# An antibody Fv against a blue copper domain protein

The target was a blue (type 1) copper domain-containing protein from Myxococcota, possibly a single domain of a larger protein. Its site consisted of several loops and adjoining strands, displaying histidines, phenylalanines and polar groups.

Target sequence: MRLPLALSVLLATTACGGDDGGGTAVDAPSSTVARVQCGGATIAGTVTAPGFAFTPMATTISVGQVVQFMMPATHNAISDEGLFTADFNATVCYRFDAARTYPFHCGPHGFTGTIVVQ

Starting Fv: VH: EVQLVESGGGLVQPGGSLRLSCAASGYTFSDYTIHWVRQAPGKGLEWIGGIFPRNGRTIFSPKFKGRFTISADTSKNTAYLQMNSLRAEDTAVYYCARLREPMAFDYWGQGTLVTVSS VL: DIQMTQSPSSLSASVGDRVTITCRASSSSPYNYLHWYQQKPGKAPKLLIYSTSSLQSGVPSRFSGSRSGTDFTLTISSLQPEDFATYYCQQGYDYRTGYTFGQGTKVEIK

This is the structural model for those sequences.
Amino acid sequence: MRLPLALSVLLATTACGGDDGGGTAVDAPSSTVARVQCGGATIAGTVTAPGFAFTPMATTISVGQVVQFMMPATHNAISDEGLFTADFNATVCYRFDAARTYPFHCGPHGFTGTIVVQ
Amino acid sequence: EVQLVESGGGLVQPGGSLRLSCAASGYTFSDYTIHWVRQAPGKGLEWIGGIFPRNGRTIFSPKFKGRFTISADTSKNTAYLQMNSLRAEDTAVYYCARLREPMAFDYWGQGTLVTVSS
Amino acid sequence: DIQMTQSPSSLSASVGDRVTITCRASSSSPYNYLHWYQQKPGKAPKLLIYSTSSLQSGVPSRFSGSRSGTDFTLTISSLQPEDFATYYCQQGYDYRTGYTFGQGTKVEIK
Repeated sequence: MRLPLALSVLLATTACGGDDGGGTAVDAPSSTVARVQCGGATIAGTVTAPGFAFTPMATTISVGQVVQFMMPATHNAISDEGLFTADFNATVCYRFDAARTYPFHCGPHGFTGTIVVQ
Repeated sequence: EVQLVESGGGLVQPGGSLRLSCAASGYTFSDYTIHWVRQAPGKGLEWIGGIFPRNGRTIFSPKFKGRFTISADTSKNTAYLQMNSLRAEDTAVYYCARLREPMAFDYWGQGTLVTVSS
Repeated sequence: DIQMTQSPSSLSASVGDRVTITCRASSSSPYNYLHWYQQKPGKAPKLLIYSTSSLQSGVPSRFSGSRSGTDFTLTISSLQPEDFATYYCQQGYDYRTGYTFGQGTKVEIK
């Protein structure tokens, strides 16, 4: 069990911080979450919200793996720590590079979920 | 059937405080957000904020954040609106309402009148 | 935040008339999260239409809703005596800055 945490939401793209989002260029910062293209990624878990809950409520992955968020028109997913978002009606993917739990919630409805990275 | 019943309204002096209650029945209280909406005499509707009872997560109109707080007690199926530093312009009927997908208020209580006057 | 402007502010109509109420949003959204409520004097609001055009359970089919751009419309195809009320629209997508209601449209029976 290893929980080295390093804070840097901006590590991946200080020069490229706009629409190009985080790629795989981030060096070993233990707290980094990076936006990646869903196409061509190996998806380790998929989060949906068919009702007033995330499905699954907890998604367990290994360090460096990718989670796909597939949000309906009625729900979004917002990281409690501001590290990732998935808007209404969006399909987006994030790579999680640190071993820890990442909580998130639906903005308007408040129900919660987690990405558990180990 | 779903029922929401507000109570705790009344006459209060400017600068005073009042706590309103919203007793819910006919559905699983912890599964839906409960919101407060007010209506000044002869005026339109104004959203105050809401709570997800299962985890206590709140959202607020920026106008009311700081003076008003919202809480819930799942053992009593009741939501609360705590109003502090009341002013004459806070005179209104206060409703509680349940939020459904997609962010519409499907059930309302009958309202409770709060009058702020010297 | 999103401002919702209703028109007209009031109207008088006869039983059987077609009534149209418009709600204009101050900015565009890709979402149809606009809802309509009916409120009678001394009563709480009642949800009529959600998501622009979906009828709430128990609401008569003479009520309908539609959208064109930033304009949302509530239509009563044949006004009945029980439809005398004030009608409000409400946007549901900008929850961070506030769910906002239109100022209301009072419908009076001639």

Heavy- and light-chain residues carry the prefixes H: and L:, target residues have none, and numbering is sequential along each chain. All structures and binding outcomes were computed, not measured. Each variant was built from and compared with the template, the best design up to that point.

## L:Y33W

L:Y33, in CDR-L1, hydrogen-bonded to the backbone of A73. With tryptophan there, predicted affinity was essentially unchanged, and the template was kept. The indole lay against A73 and F88, while the hydrogen bond and the contact of H:M103 with F88 disappeared. The gains and losses probably cancelled.

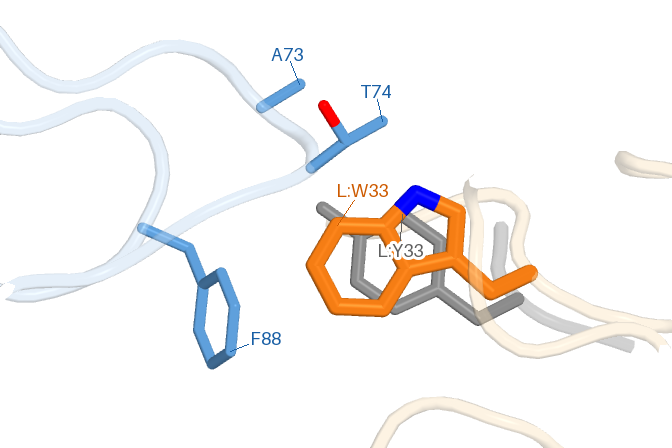
L:Y33W beside A73, T74 and F88, with the old side chain gray, the new one orange and target residues blue. Throughout, dashed lines are the polar contacts of just the one model drawn; some don't hold up in repeat predictions, and the text doesn't count them.

## H:T33L

H:T33, in CDR-H1, rested against H109. Leucine lowered predicted affinity and was not kept. The complex could no longer be modelled reliably, so the cause was uncertain, but the space beside H109 may have been too tight for a longer side chain.

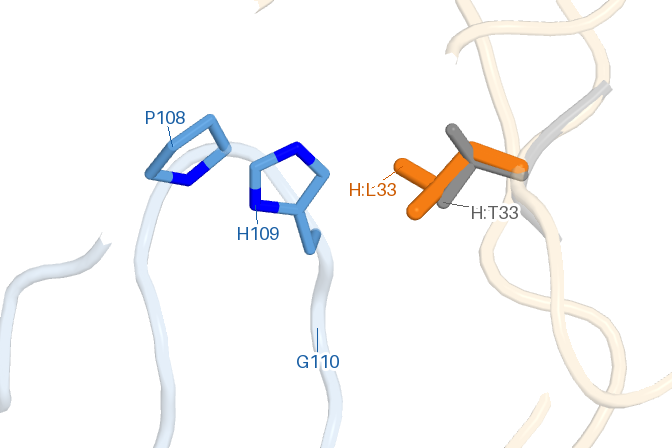
H:T33L with P108, H109 and G110.

## L:Y95P

L:Y95, in CDR-L3, hydrogen-bonded to N76 and covered F88, G107 and P108. Predicted affinity fell sharply with proline, and the variant was dropped. No dependable binding mode emerged. Proline offers neither the reach nor the hydroxyl of tyrosine, and may also have distorted the loop.

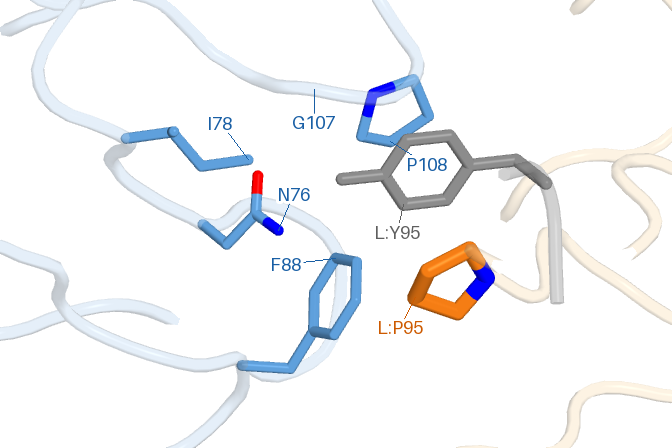
L:Y95P with N76, F88, G107 and P108.

## H:F52Y and H:R57W

In CDR-H2, H:F52 touched H109, G110 and F111, while H:R57 formed a salt bridge with D80 and lay along H105 and G110. Changing both caused a large fall in predicted affinity, so the template stood. The docking became uncertain. Tryptophan could not have preserved the salt bridge, but the added hydroxyl at H:52 may also have interfered.

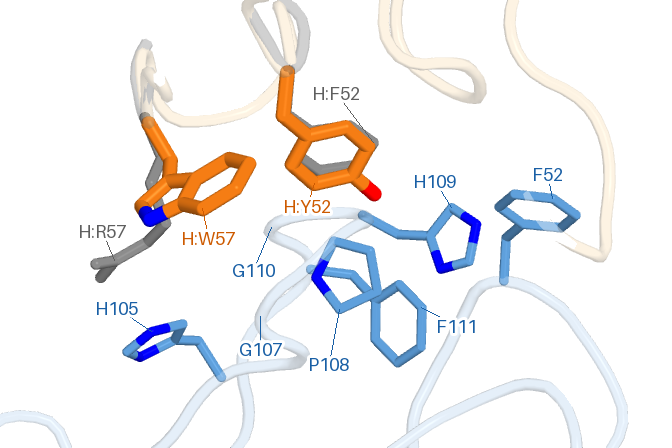
H:F52Y and H:R57W near H105, H109, G110 and F111.

## L:P30I

L:P30, in CDR-L1, had no persistent contact with the target. Predicted affinity rose with isoleucine, and this variant became the template.

The isoleucine also stayed clear of the target, but other contacts shifted. L:Y33 gained a hydrogen bond to N89, and L:Y93 met D87 and hydrogen-bonded to it. L:Y31 let go of F88, and H:E101 lost its packing against H75. The effect was apparently indirect, perhaps because removing proline let the light-chain loops settle differently.

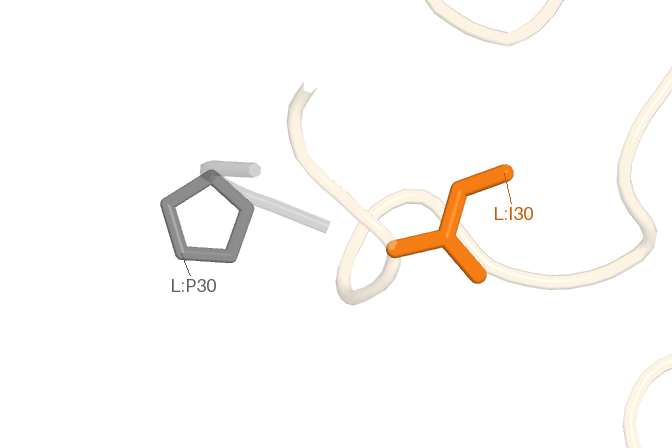
L:P30I, with no target residue close enough to be drawn.

## H:L99I

H:L99, in CDR-H3, only grazed P108 and H109. Its isomer isoleucine brought predicted affinity down and was rejected. Although the new side chain contacted target F52 and H109, L:Y33 lost its bond to N89 and L:Y93 its packing against D87. Branching nearer the backbone may have shifted the fit at the light chain's expense.

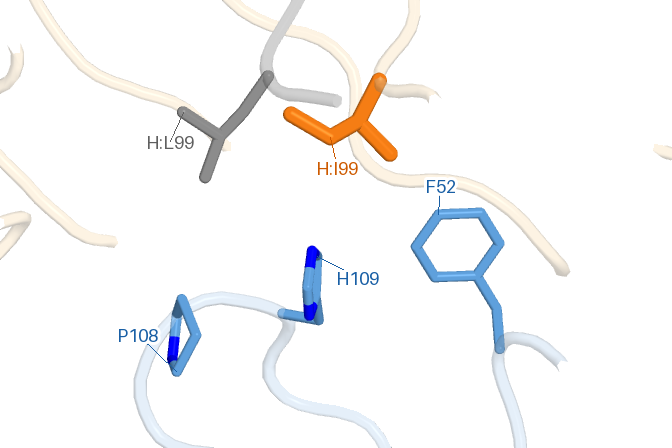
H:L99I with target F52, P108 and H109.

## H:N55I and L:Y95W

H:N55, in CDR-H2, hydrogen-bonded to the backbone of G110, and L:Y95 bridged N76, F88, G107 and P108. Predicted affinity dropped steeply for the pair, which was discarded. No reliable complex was obtained. Isoleucine has no side-chain hydrogen-bonding group, and tryptophan differs from tyrosine in bulk and donor position, so either could have been responsible.

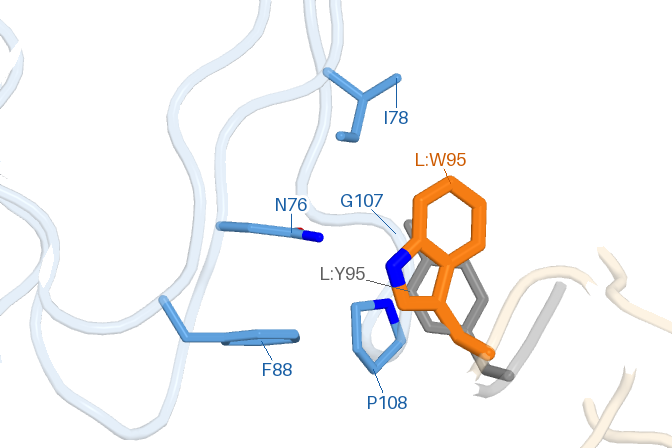
L:Y95W with N76, F88, G107 and P108.

## L:Y33N and L:Y93F

L:Y33 hydrogen-bonded to the A73 backbone and N89, and touched F88. L:Y93, in CDR-L3, hydrogen-bonded to D87 and lay against D87 and F88. Together the mutations cut predicted affinity severely, and neither was retained. The binder's placement became doubtful. One mutation removed a ring beside F88 and the other the hydroxyl that presumably bound D87, but their effects could not be separated.

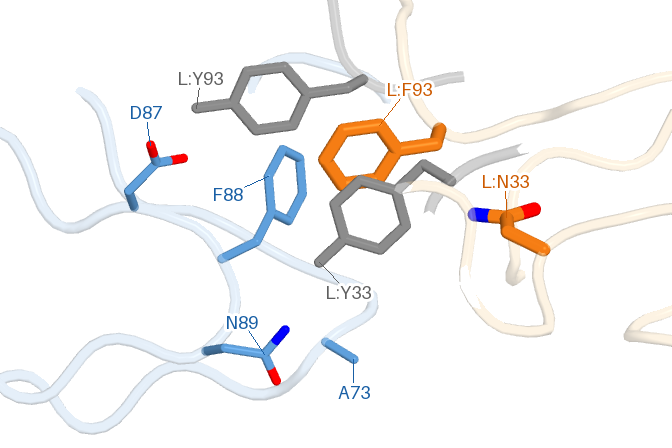
L:Y33N and L:Y93F with A73, D87, F88 and N89.

## H:Y32V and H:H35W

In CDR-H1, H:Y32 leaned on target F52, whereas H:H35 made no lasting target contact. A steep fall in predicted affinity followed, leaving the template in place. The model gave no trustworthy arrangement. Valine may have been too short to reach F52, or tryptophan may have crowded the base of the binding loops.

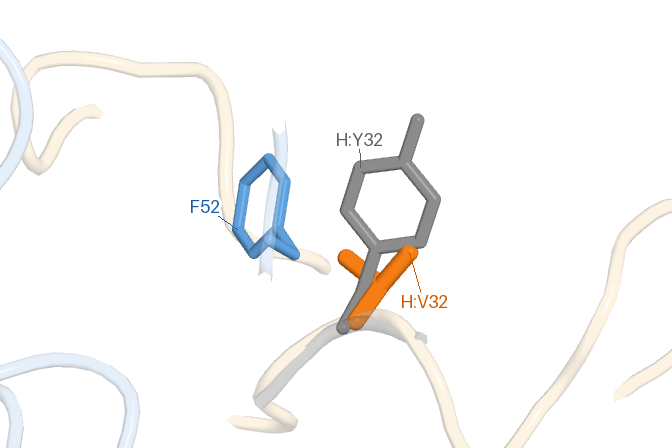
H:Y32V beside target F52.

## L:Y93D

Aspartate replaced L:Y93, the tyrosine that engaged D87 and F88. Predicted affinity fell a long way, and the mutation was set aside. No convincing complex remained to inspect, but losing the ring and bringing a negative charge near D87 were both plausible penalties.

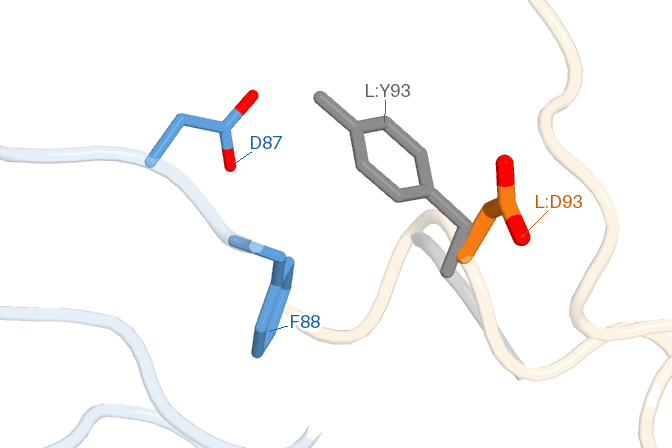
L:Y93D with D87 and F88.

## H:T33L and L:Y93D

This variant combined two earlier mutations, replacing the threonine beside H109 and the tyrosine beside D87 and F88. Predicted affinity again fell heavily, and the template was unchanged. The binding mode was unresolved. Each mutation had been unfavorable alone, and nothing suggested that one compensated for the other.

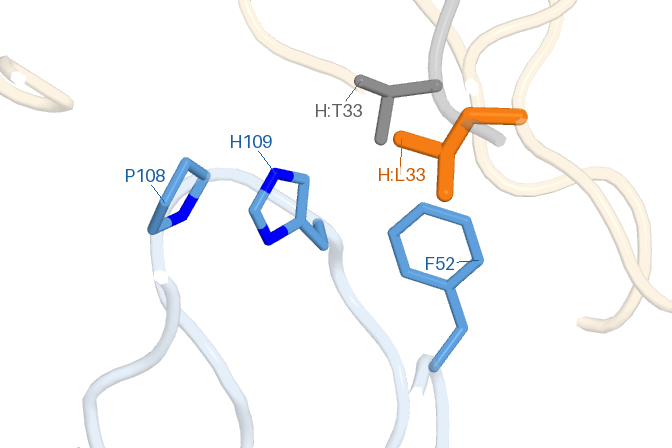
H:T33L with target F52, P108 and H109.

## H:P102F

H:P102, in CDR-H3, made only glancing contact with A73 and T74. Phenylalanine produced a large rise in predicted affinity and was carried forward.

The ring settled against A73 and T74. Nearby, H:L99 closed onto P108 and H109, and the backbone of H:R100 gained a hydrogen bond to H109. The H:R57 contact with G110 and the L:Y33 bond to N89 were lost. The benefit could have come from the ring, from freeing the loop of proline's constraint, or from both.

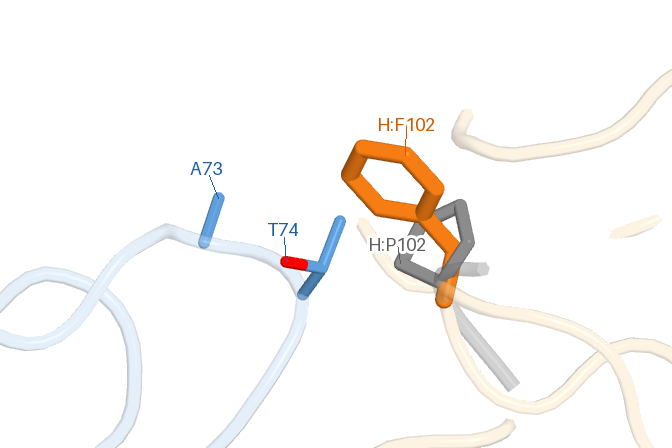
H:P102F with A73 and T74.

## H:Y32D and L:Y93G

H:Y32 rested on target F52, and L:Y93 held D87 and F88. Replacing both sent predicted affinity far down, and the variant was abandoned. Aspartate scarcely reached F52, and glycine made no stable contact. H:R100 gained contact with F52, but the H:E101 hydrogen bond to H75 vanished, as did packing between H:L99 and H109 and between L:Y33 and A73. Removing two aromatic supports probably loosened the wider interface.

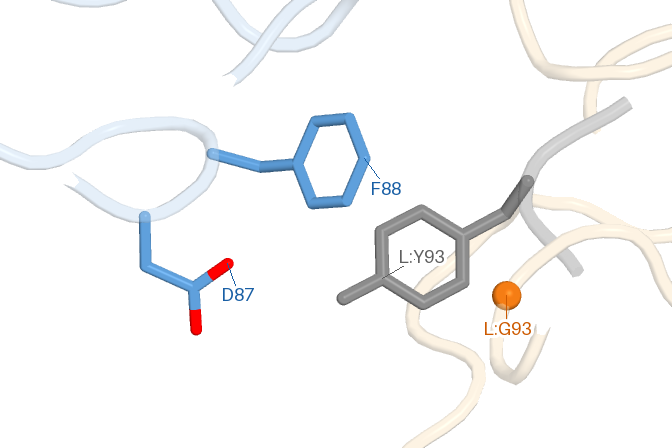
L:Y93G with D87 and F88.

## L:Y95N

In this template, L:Y95 hydrogen-bonded to N76 and lay over G107 and P108. With asparagine, predicted affinity declined greatly, so tyrosine stayed. The shorter side chain lost the N76 bond and merely brushed G107 and P108. As with proline, this suggested that the position needed tyrosine's reach and flat surface, which polarity alone could not replace.

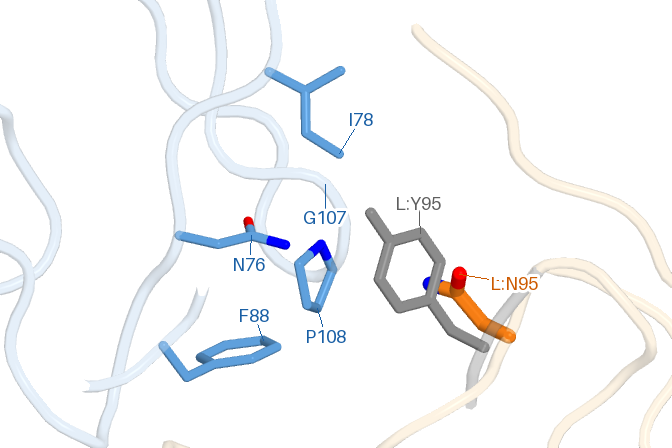
L:Y95N with N76, G107 and P108.

## H:F52L and H:F102Q

H:F52 contacted H109, G110 and F111, and H:F102 contacted A73 and T74. Predicted affinity rose when both were exchanged, making this variant the template.

Leucine kept G110 and F111, and glutamine kept T74. H:R57 regained G110 and the H:E101 backbone hydrogen-bonded to H109, although H:L99 lost its H109 contact. Slimmer side chains may have let the loops seat better. Neither mutation could be credited alone, but in this combination neither ring was needed.

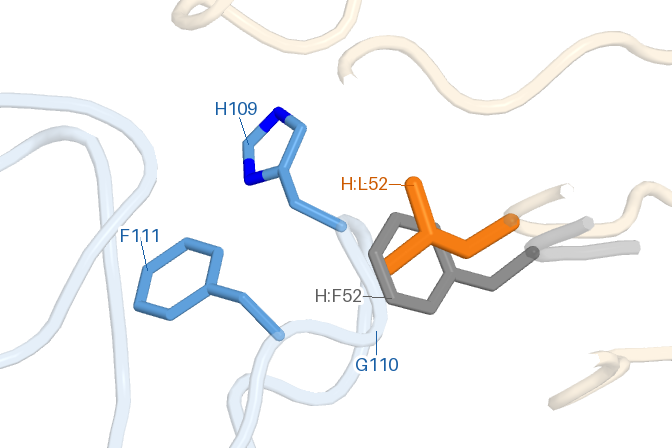
H:F52L with H109, G110 and F111.

## H:Q102S

H:Q102 lay against T74. Shortening it to serine left predicted affinity about level, and glutamine was retained. Serine hardly touched T74, implying that this contact contributed little. The earlier gain at H:102 may therefore have owed more to removing proline than to any particular side chain.

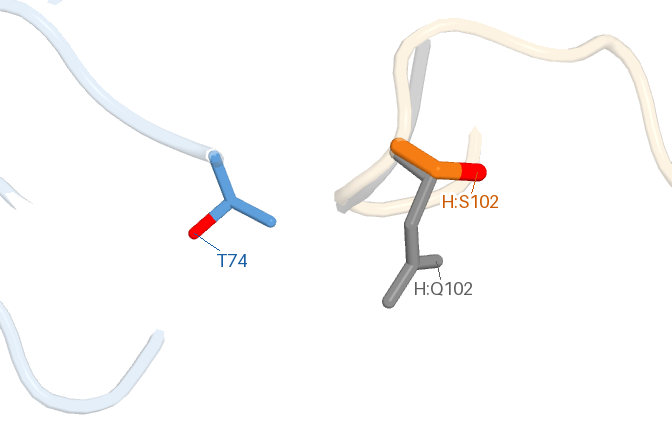
H:Q102S beside T74.

## The resulting design

The best design carried L:P30I, H:F52L and H:P102Q relative to the start. Its predicted affinity was far higher, and its interface was modelled with confidence.

Final Fv: VH: EVQLVESGGGLVQPGGSLRLSCAASGYTFSDYTIHWVRQAPGKGLEWIGGILPRNGRTIFSPKFKGRFTISADTSKNTAYLQMNSLRAEDTAVYYCARLREQMAFDYWGQGTLVTVSS VL: DIQMTQSPSSLSASVGDRVTITCRASSSSIYNYLHWYQQKPGKAPKLLIYSTSSLQSGVPSRFSGSRSGTDFTLTISSLQPEDFATYYCQQGYDYRTGYTFGQGTKVEIK

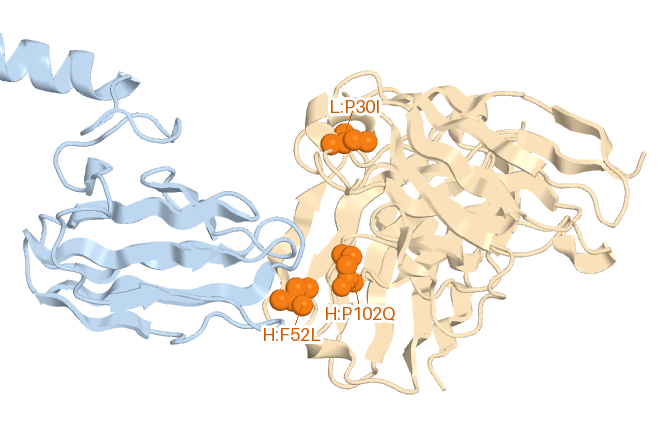
The final complex, with the target pale blue, the binder pale orange and side chains that differ from the start as orange spheres.

## What the target favored

On the light chain, the predictions favored tyrosines that combined packing with hydrogen bonding: L:Y95 at N76, G107 and P108, and L:Y93 at D87 and F88. L:33, beside A73 and F88, accepted either tyrosine or tryptophan.

On the heavy chain, they favored compact H:T33 against H109, leucine over isoleucine at H:99, and a hydrophobic H:52 against G110 and F111, where leucine sufficed. H:Y32 on target F52, H:N55 at the G110 backbone and H:R57 opposite D80 appeared worth preserving, though each was changed only alongside another mutation. H:E101, bonded to H75 and H109, and H:M103, against T74, F88, P108 and H109, were central to the model but never varied.

The predictions argued against shortening the CDR-L3 tyrosines, placing an acid near D87, or enlarging H:33. They favored replacing the prolines at L:30 and H:102, probably because this let neighboring residues meet the target better.